# A two-helix minibinder on a restriction endonuclease S subunit

The starting design is a 66-residue minibinder with two helices. Its first helix lies along a helical stretch near the target's C-terminus and makes nearly all the contacts. The target is restriction endonuclease subunit S from Macrococcus, possibly just one domain of it. All structures and binding effects here are computed, and none has been measured.

Target sequence: MRLDDILNVYGGSIISRIIDYGNIQDVPVYDHKLFSFDAGKHAVNLSDIERIAIKKNAKVRIIKEGDIIINLASGECVIASNQSDGAILPYNYSIIELNAEVEADFFVGWFNFSKEALSQIDYFHQLSGSTDKKITHQMIKDITINLPSSKIQTKIAGLVHTNREAKKHFVIQNLYFEKFLEEHMFDDAS

Starting binder sequence: NSSEVYKELLKYLKILLKDYKKLEKQVQDLLDDDDDDDKKKAEAEKFLKIIRKKKKEVKKLIKILQ

Folding the sequences together gives this model.
């Protein structure tokens, strides 16, 4: 079955075209820092996130916690964390909306790690003669999936979810461990 | 505010321990349900060993800090 039959793909905004410079710059933009946090690769400090004001009539897509996000430049897929809730979707990321027959964390695991998904992306890149990892909306729609039973999807989704949470919590724990050493073991400046 | 940093460290270590316990159960369930594929079984057993090691390391850190 084609992914076009079971999902919708929504693109983001070109950020430079939607900034209202005459207003308070309060709205966070989804960038590599938030993406890296959602992927469980790095801790995020929300004070480091780019913020903009949006032009009054600009059409923008706002990320909600739990959204499936694909990095179109790298081909990596994540679930938006609470930290990413309310951020503007930029053009180099897309949101995937699944129908009720597909579990979100199953899809994320399948898209990122399955030979079925990865071999088809490689095939489409070979057909285009491209050597980069960029993914288009059309490539996403043209991928086919053999959906397993809901029972199998739930088992895979559980593993994918729990592993992602463990990666995030490890990164956060490590941040606090570093602060603990700084404040308790090596604090000679305060 | 070193007391708050200590509390957050201990909090996230305990959360991480729960994550590893949950992951251990999920992988063990795979081994119990489907043990007729030697390659899948071997890979799951390797992952299970890694999870158990991480779980033990986190338990040790919690005890040291308490």
């Amino acid at each position: 079955m084609r992914l076009d039959d079971i999902l919708n793909v929504y693109g983001g905004s070109i950020i430079s075209r939607i900034i209202d410079y005459g207003n308070i710059q309060d709205v966070p933009v989804y960038d590599h820092k938030l993406f890296s946090f959602d992927a469980g690769k790095h801790a995020v400090n929300l004070s480091d996130i780019e913020r903009i004001a949006i032009k009054k009539n600009a059409k923008v897509r706002i990320i909600k916690e739990g959204d499936i996000i694909i990095n179109l430049a790298s081909g990596e897929c994540v679930i938006a964390s609470n930290q990413s809730d309310g951020a503007i979707l930029p053009y180099n990321y897309s949101i995937i909306e699944l129908n009720a027959e597909v579990e979100a964390d199953f899809f994320v695991g399948w898209f990122n790690f399955s030979k079925e998904a990865l071999s088809q992306i490689d095939y489409f890149h070979q057909l285009s003669g491209s050597t980069d990892k960029k993914i288009t909306h059309q490539m996403i729609k043209d991928i086919t999936i053999n959906l397993p039973s809901s029972k199998i999807q739930t088992k895979i989704a559980g593993l994918v979810h729990t592993n992602r949470e463990a990666k995030k919590h490890f990164v956060i724990q490590n941040l606090y461990f570093e602060k603990f050493l700084e404040e308790h073991m090596f604090d000679d400046a305060s | 505010n070193s007391s708050e940093v200590y509390k957050e460290l201990l909090k996230y270590l305990k959360i991480l321990l729960k994550d590893y316990k949950k992951l251990e159960k999920q992988v063990q369930d795979l081994l119990d349900d489907d043990d007729d594929d030697d390659k899948k079984k071997a890979e799951a057993e390797k992952f299970l060993k890694i999870i158990r090691k991480k779980k033990k390391e986190v338990k040790k850190l919690i005890k040291i800090l308490q």

Near the binder's N-terminus, V5, L9 and Y12 meet an aromatic patch formed by the target's Y176, F177 and F180. Midway along, the binder's L16 and D19 face the target's A166 and H169. Farther on, binder Q26 hydrogen bonds to target G158 and T162, and binder D33 forms a salt bridge with target K155. Throughout, residues numbered above 100 belong to the target and the rest to the binder.

## The binding face of helix 1

Trial 1 is Y12T, and this variant's predicted affinity for the target decreases. The tyrosine lies against H169, I172, Q173 and Y176, spanning about two turns of the target helix. With threonine, the complex cannot be modelled reliably, so the new contacts are unknown. A small, branched side chain probably cannot cover the same surface as the ring. The starting design remains the current lead.

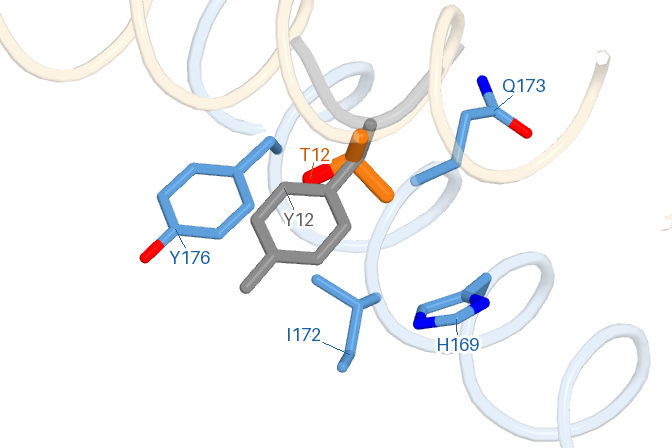
Y12T beside target H169, I172, Q173 and Y176, with the old side chain in gray, the new one in orange and target residues in blue. Each close-up shows one of several predicted models, with close polar atoms joined by dashes; a bond that most other predictions lack is treated as absent in the text.

In trial 2, V5Q+Q26E is predicted to be detrimental to binding. V5 rests against K179, F180 and E183, while Q26 touches L159 and hydrogen bonds to T162 and the backbone of G158. The variant's placement is too uncertain to interpret. Glutamate cannot donate a hydrogen bond as glutamine does, and position 5 loses a compact hydrophobic group, but either mutation could be responsible. Neither is kept.

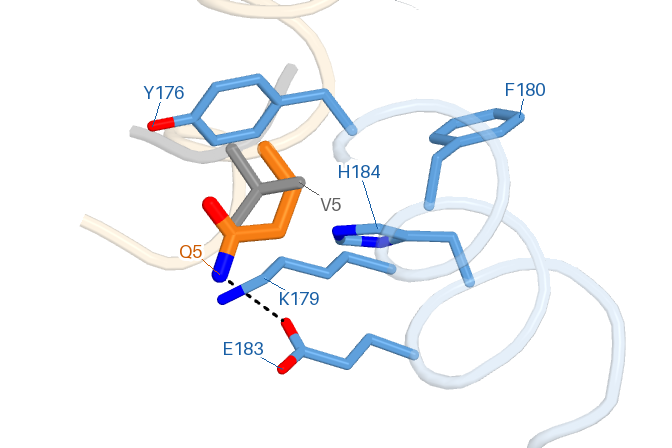
V5Q with target Y176, K179, F180, E183 and H184.

For Q26L, in trial 3, the modelled interface binds about as well as before. Leucine gives up the hydrogen bonds to G158 and T162 and simply nestles against G158 and L159. Hydrophobic contact may make up for the lost polar interactions, which suggests that those bonds are not essential. The current lead keeps Q26.

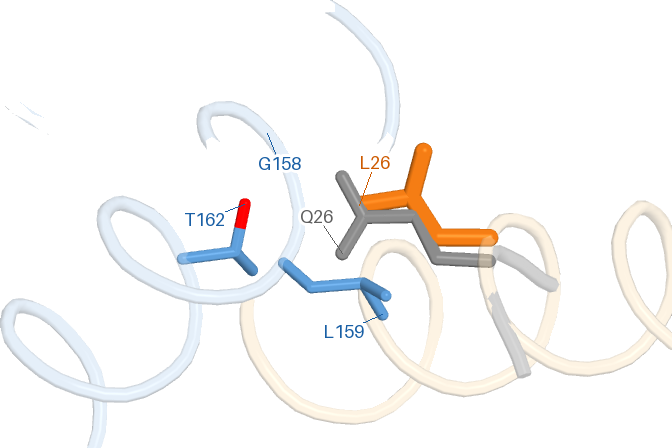
Q26L next to target G158, L159 and T162.

## Helix 2 and the middle of the site

Trial 4 tries F47Y, and the binder bearing it is predicted to outperform the current lead. Position 47 is on helix 2, where both rings only graze N163. Elsewhere, D19 gains contact with E165, and S2 loses a hydrogen bond to the backbone of H184. The added hydroxyl could suit a polar neighbor like asparagine, though this model shows no bond between them. F47Y is carried forward.

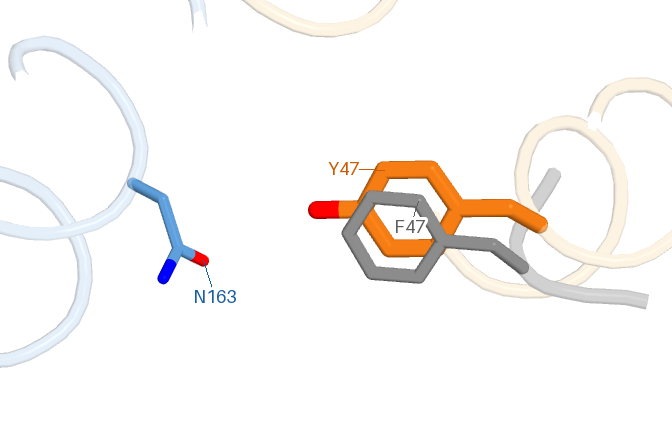
F47Y near target N163.

With D19N+Y20F in trial 5, the predicted interaction is severely undermined. D19 touches E165 and A166 and hydrogen bonds to H169, while Y20 borders A166. The variant has no dependable modelled position on the target. One mutation removes a negative charge that may suit the histidine, and the other removes a hydroxyl. Their effects cannot be separated, and both are dropped.

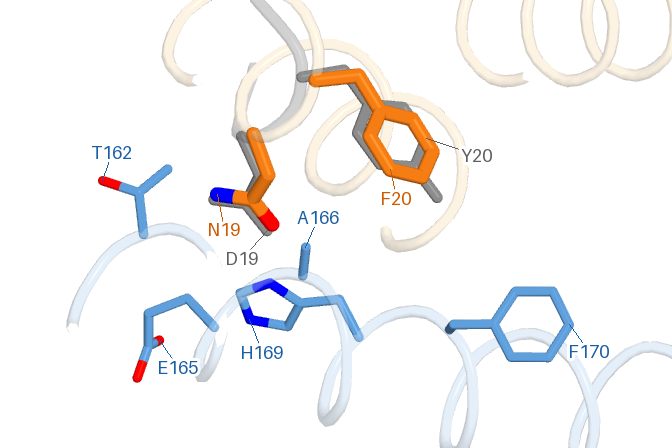
D19N+Y20F with target T162, E165, A166, H169 and F170.

Trial 6 makes L61K, and computed affinity increases. The leucine, on helix 2, makes no consistent contact with the target, whereas lysine just brushes Q173. A long side chain with a charged tip may suit this polar edge, but so light a touch does not fully explain the gain. K61 joins the current lead.

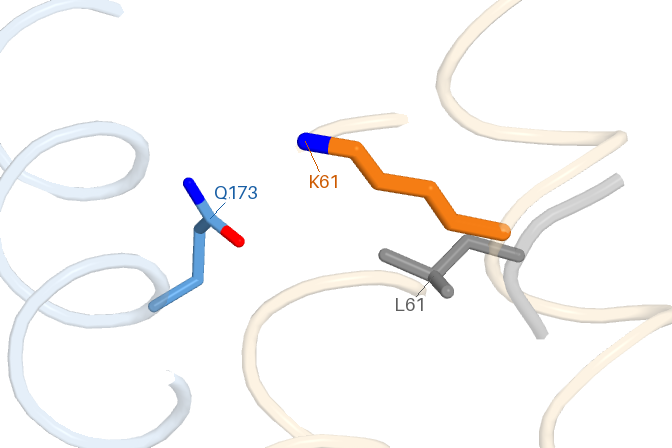
L61K near target Q173.

## Around the aromatic patch

Applied to the current lead in trial 7, V5T+I15L is predicted to benefit binding. Threonine keeps valine's branched shape and its contacts with K179 and F180, while also reaching Y176 and hydrogen bonding to E183. L15 lies against H169, as isoleucine did. D19 gains a hydrogen bond to the backbone of A166, and S2 loses a contact with E183.

Threonine's mixed character looks well matched to a spot between an aromatic ring and a carboxylate, and leucine generally favors helices more than isoleucine does. Either could contribute, and both are carried forward.

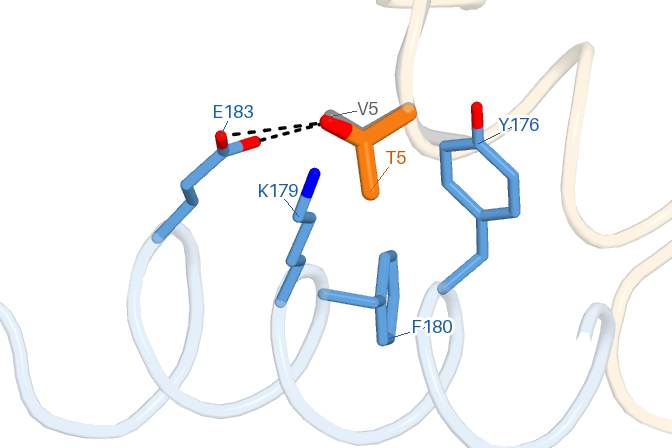
V5T among target Y176, K179, F180 and E183.

For L9A+Y12T, in trial 8, the modelled interface binds far worse. L9 fits against Q173, Y176, F177 and F180, but alanine retains only a faint contact with Y176. T12 still reaches H169, I172 and Q173, yet loses Y176. Shrinking both residues probably leaves much of the aromatic patch uncovered. Y12T was already unfavorable alone, and the separate cost of L9A is unknown. The pair is discarded.

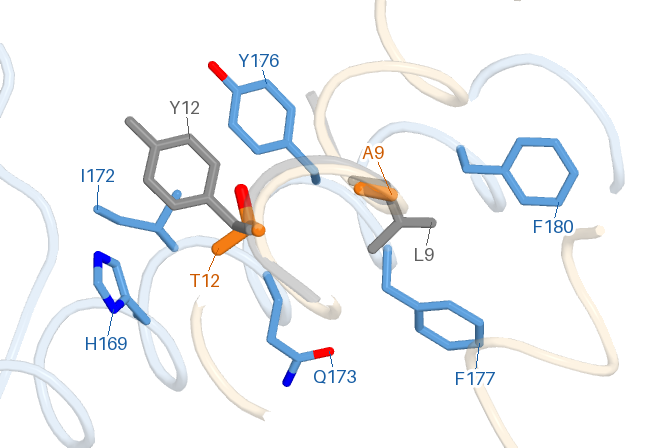
L9A+Y12T facing target H169, I172, Q173, Y176, F177 and F180.

In trial 9, the binder bearing E8R is expected to perform much like the current lead. Glutamate and arginine both lean on Y176. Reversing the charge changes little, so the contact probably relies on the side chain's carbon stem. E8 stays.

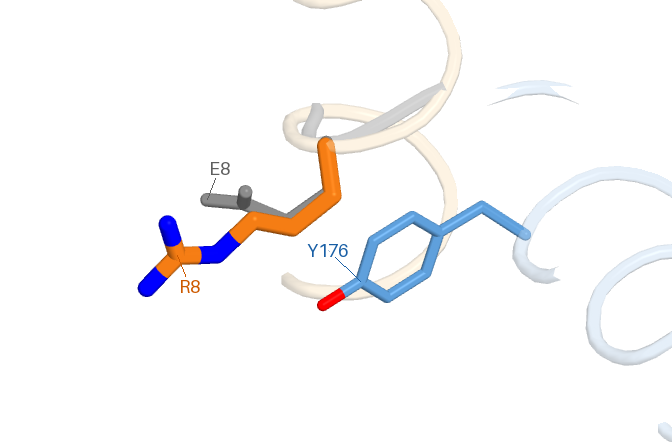
E8R alongside target Y176.

## Facing H169 and Q173

Trial 10 introduces D19E, which weakens the predicted interaction. Aspartate hydrogen bonds to both H169 and the backbone of A166. Glutamate keeps the H169 bond and extends to T162, but it loses the backbone bond and brings its negative charge close to that of E165. L16 also loses contact with H169. The extra methylene seems to put the carboxylate in a less suitable place, and D19 is retained.

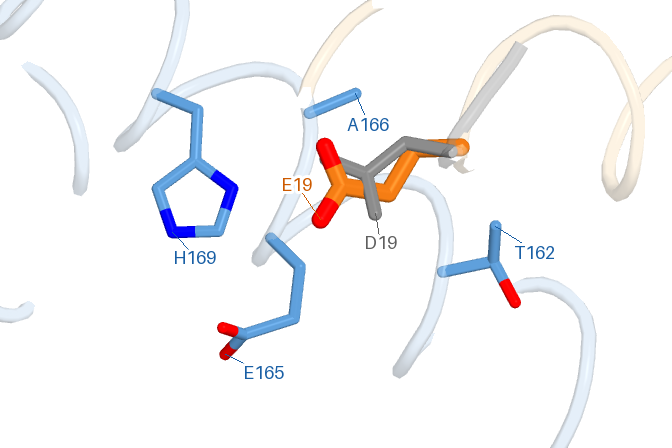
D19E amid target T162, E165, A166 and H169.

Trial 11 is K61T, and the variant's predicted affinity falls. Lysine's light contact with Q173 disappears, leaving threonine with no stable partner on the target. Since both leucine and threonine fare worse here, lysine's reach or charge may matter more than polarity alone. The current lead keeps K61.

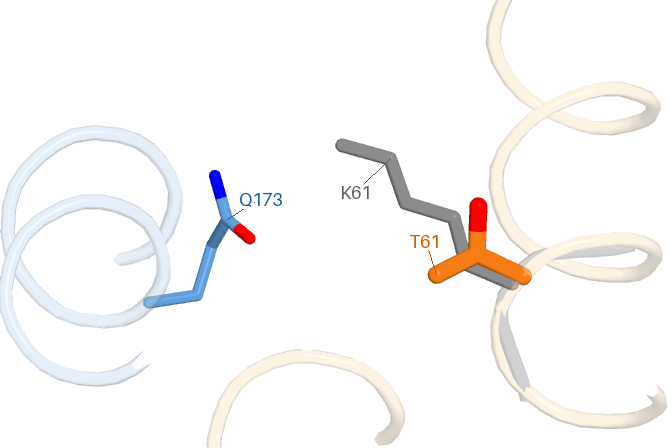
K61T near target Q173.

## Along helix 1, from F180 to K151

In trial 12, Y6Q+D34Y is predicted to be beneficial for binding. Y6 only skims F180, while glutamine settles against it. At the other end of the helix, D34 has no lasting target contact, and tyrosine lightly meets I152 and I156. New salt bridges join D29 to K155 and D33 to K151. S2 regains E183, although T5 loses Y176.

The helix may now sit better at both ends, with the new ring beside a pair of hydrophobic residues. Neither mutation is tested alone, and they enter the current lead together.

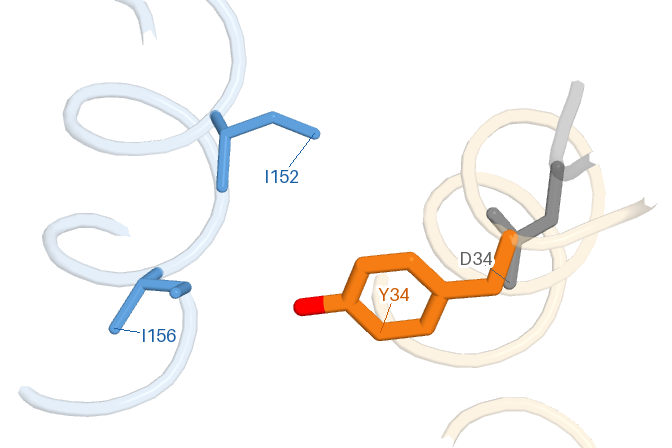
D34Y near target I152 and I156.

For L15V+Q26N, in trial 13, the computed interface binds worse. The local contacts do not explain this: V15 still touches H169, and N26 preserves glutamine's hydrogen bonds and its contact with L159. The differences lie elsewhere. Y20 gains contact with A166, but D19 loses its E165 contact and its backbone bond to A166, and the salt bridge from D29 to K155 breaks. Both new residues are shorter and less helix-friendly, which might shift the helix. Neither is adopted.

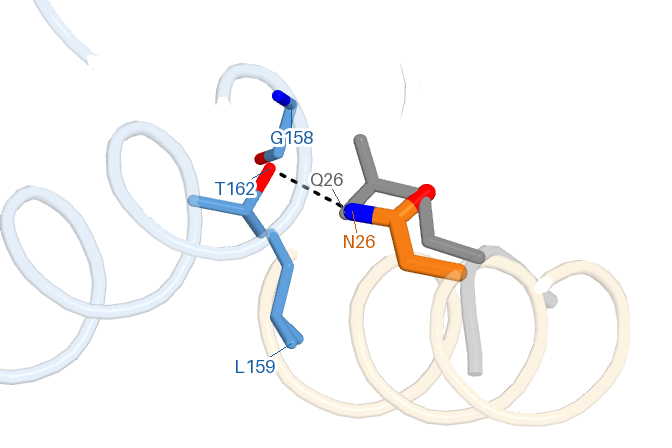
Q26N beside target G158, L159 and T162.

Trial 14 tests K22R, and this binder is predicted to perform on a par with the current lead. Both side chains rest against T162, and T5 recovers its contact with Y176. One long, positive residue appears to serve as well as the other, so K22 remains.

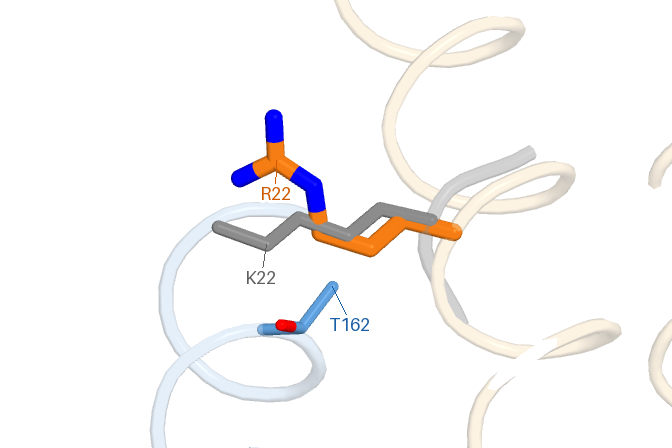
K22R against target T162.

With D19E+D29L in trial 15, the modelled interaction is greatly weakened. E19 touches T162, E165 and A166, but makes neither of aspartate's hydrogen bonds. L29 gives up the salt bridge to K155 and finds no replacement. Y12 loses H169, D33 loses its bridge to K151, L30 moves from K155 to L159, and Y20 picks up A166. D19E was unfavorable alone, and removing an acid beside the target's lysines plausibly adds to the damage. Both are rejected.

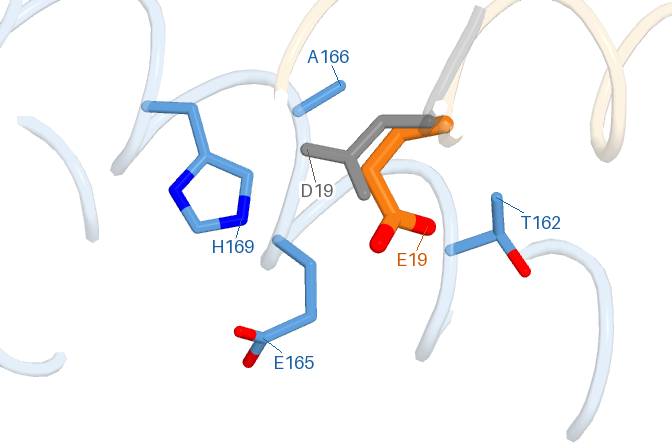
D19E with target T162, E165, A166 and H169.

## The interface as a whole

The best design comes from trial 12 and carries V5T+Y6Q+I15L+D34Y+F47Y+L61K. It is predicted to bind far better than the start, with a confidently modelled interface in which Y47 now hydrogen bonds to N163.

Final binder sequence: NSSETQKELLKYLKLLLKDYKKLEKQVQDLLDDYDDDDKKKAEAEKYLKIIRKKKKEVKKKIKILQ

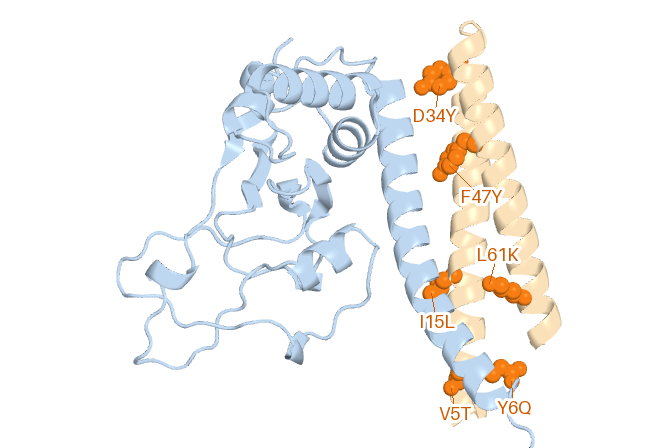
The final complex, with the target in pale blue, the binder in pale orange and side chains that differ from the start as orange spheres.

The predictions favor a helix with large side chains at L9 and Y12, covering the target from H169 to F180. L16 and L23 continue that hydrophobic stripe, though neither was varied. Position 19 prefers a short aspartate that can bond to H169 and the A166 backbone, and acids at 29 and 33 complement K151 and K155.

Around this core, the models favor Y47 near N163 and K61 near Q173, along with the pairs T5 with L15 and Q6 with Y34. There is some freedom elsewhere, since arginine at 8 or 22 and leucine at 26 are each tolerated. The predictions argue against shrinking the residues over the aromatic patch, lengthening the acid next to E165, or replacing the lysine at 61 with a shorter, uncharged side chain.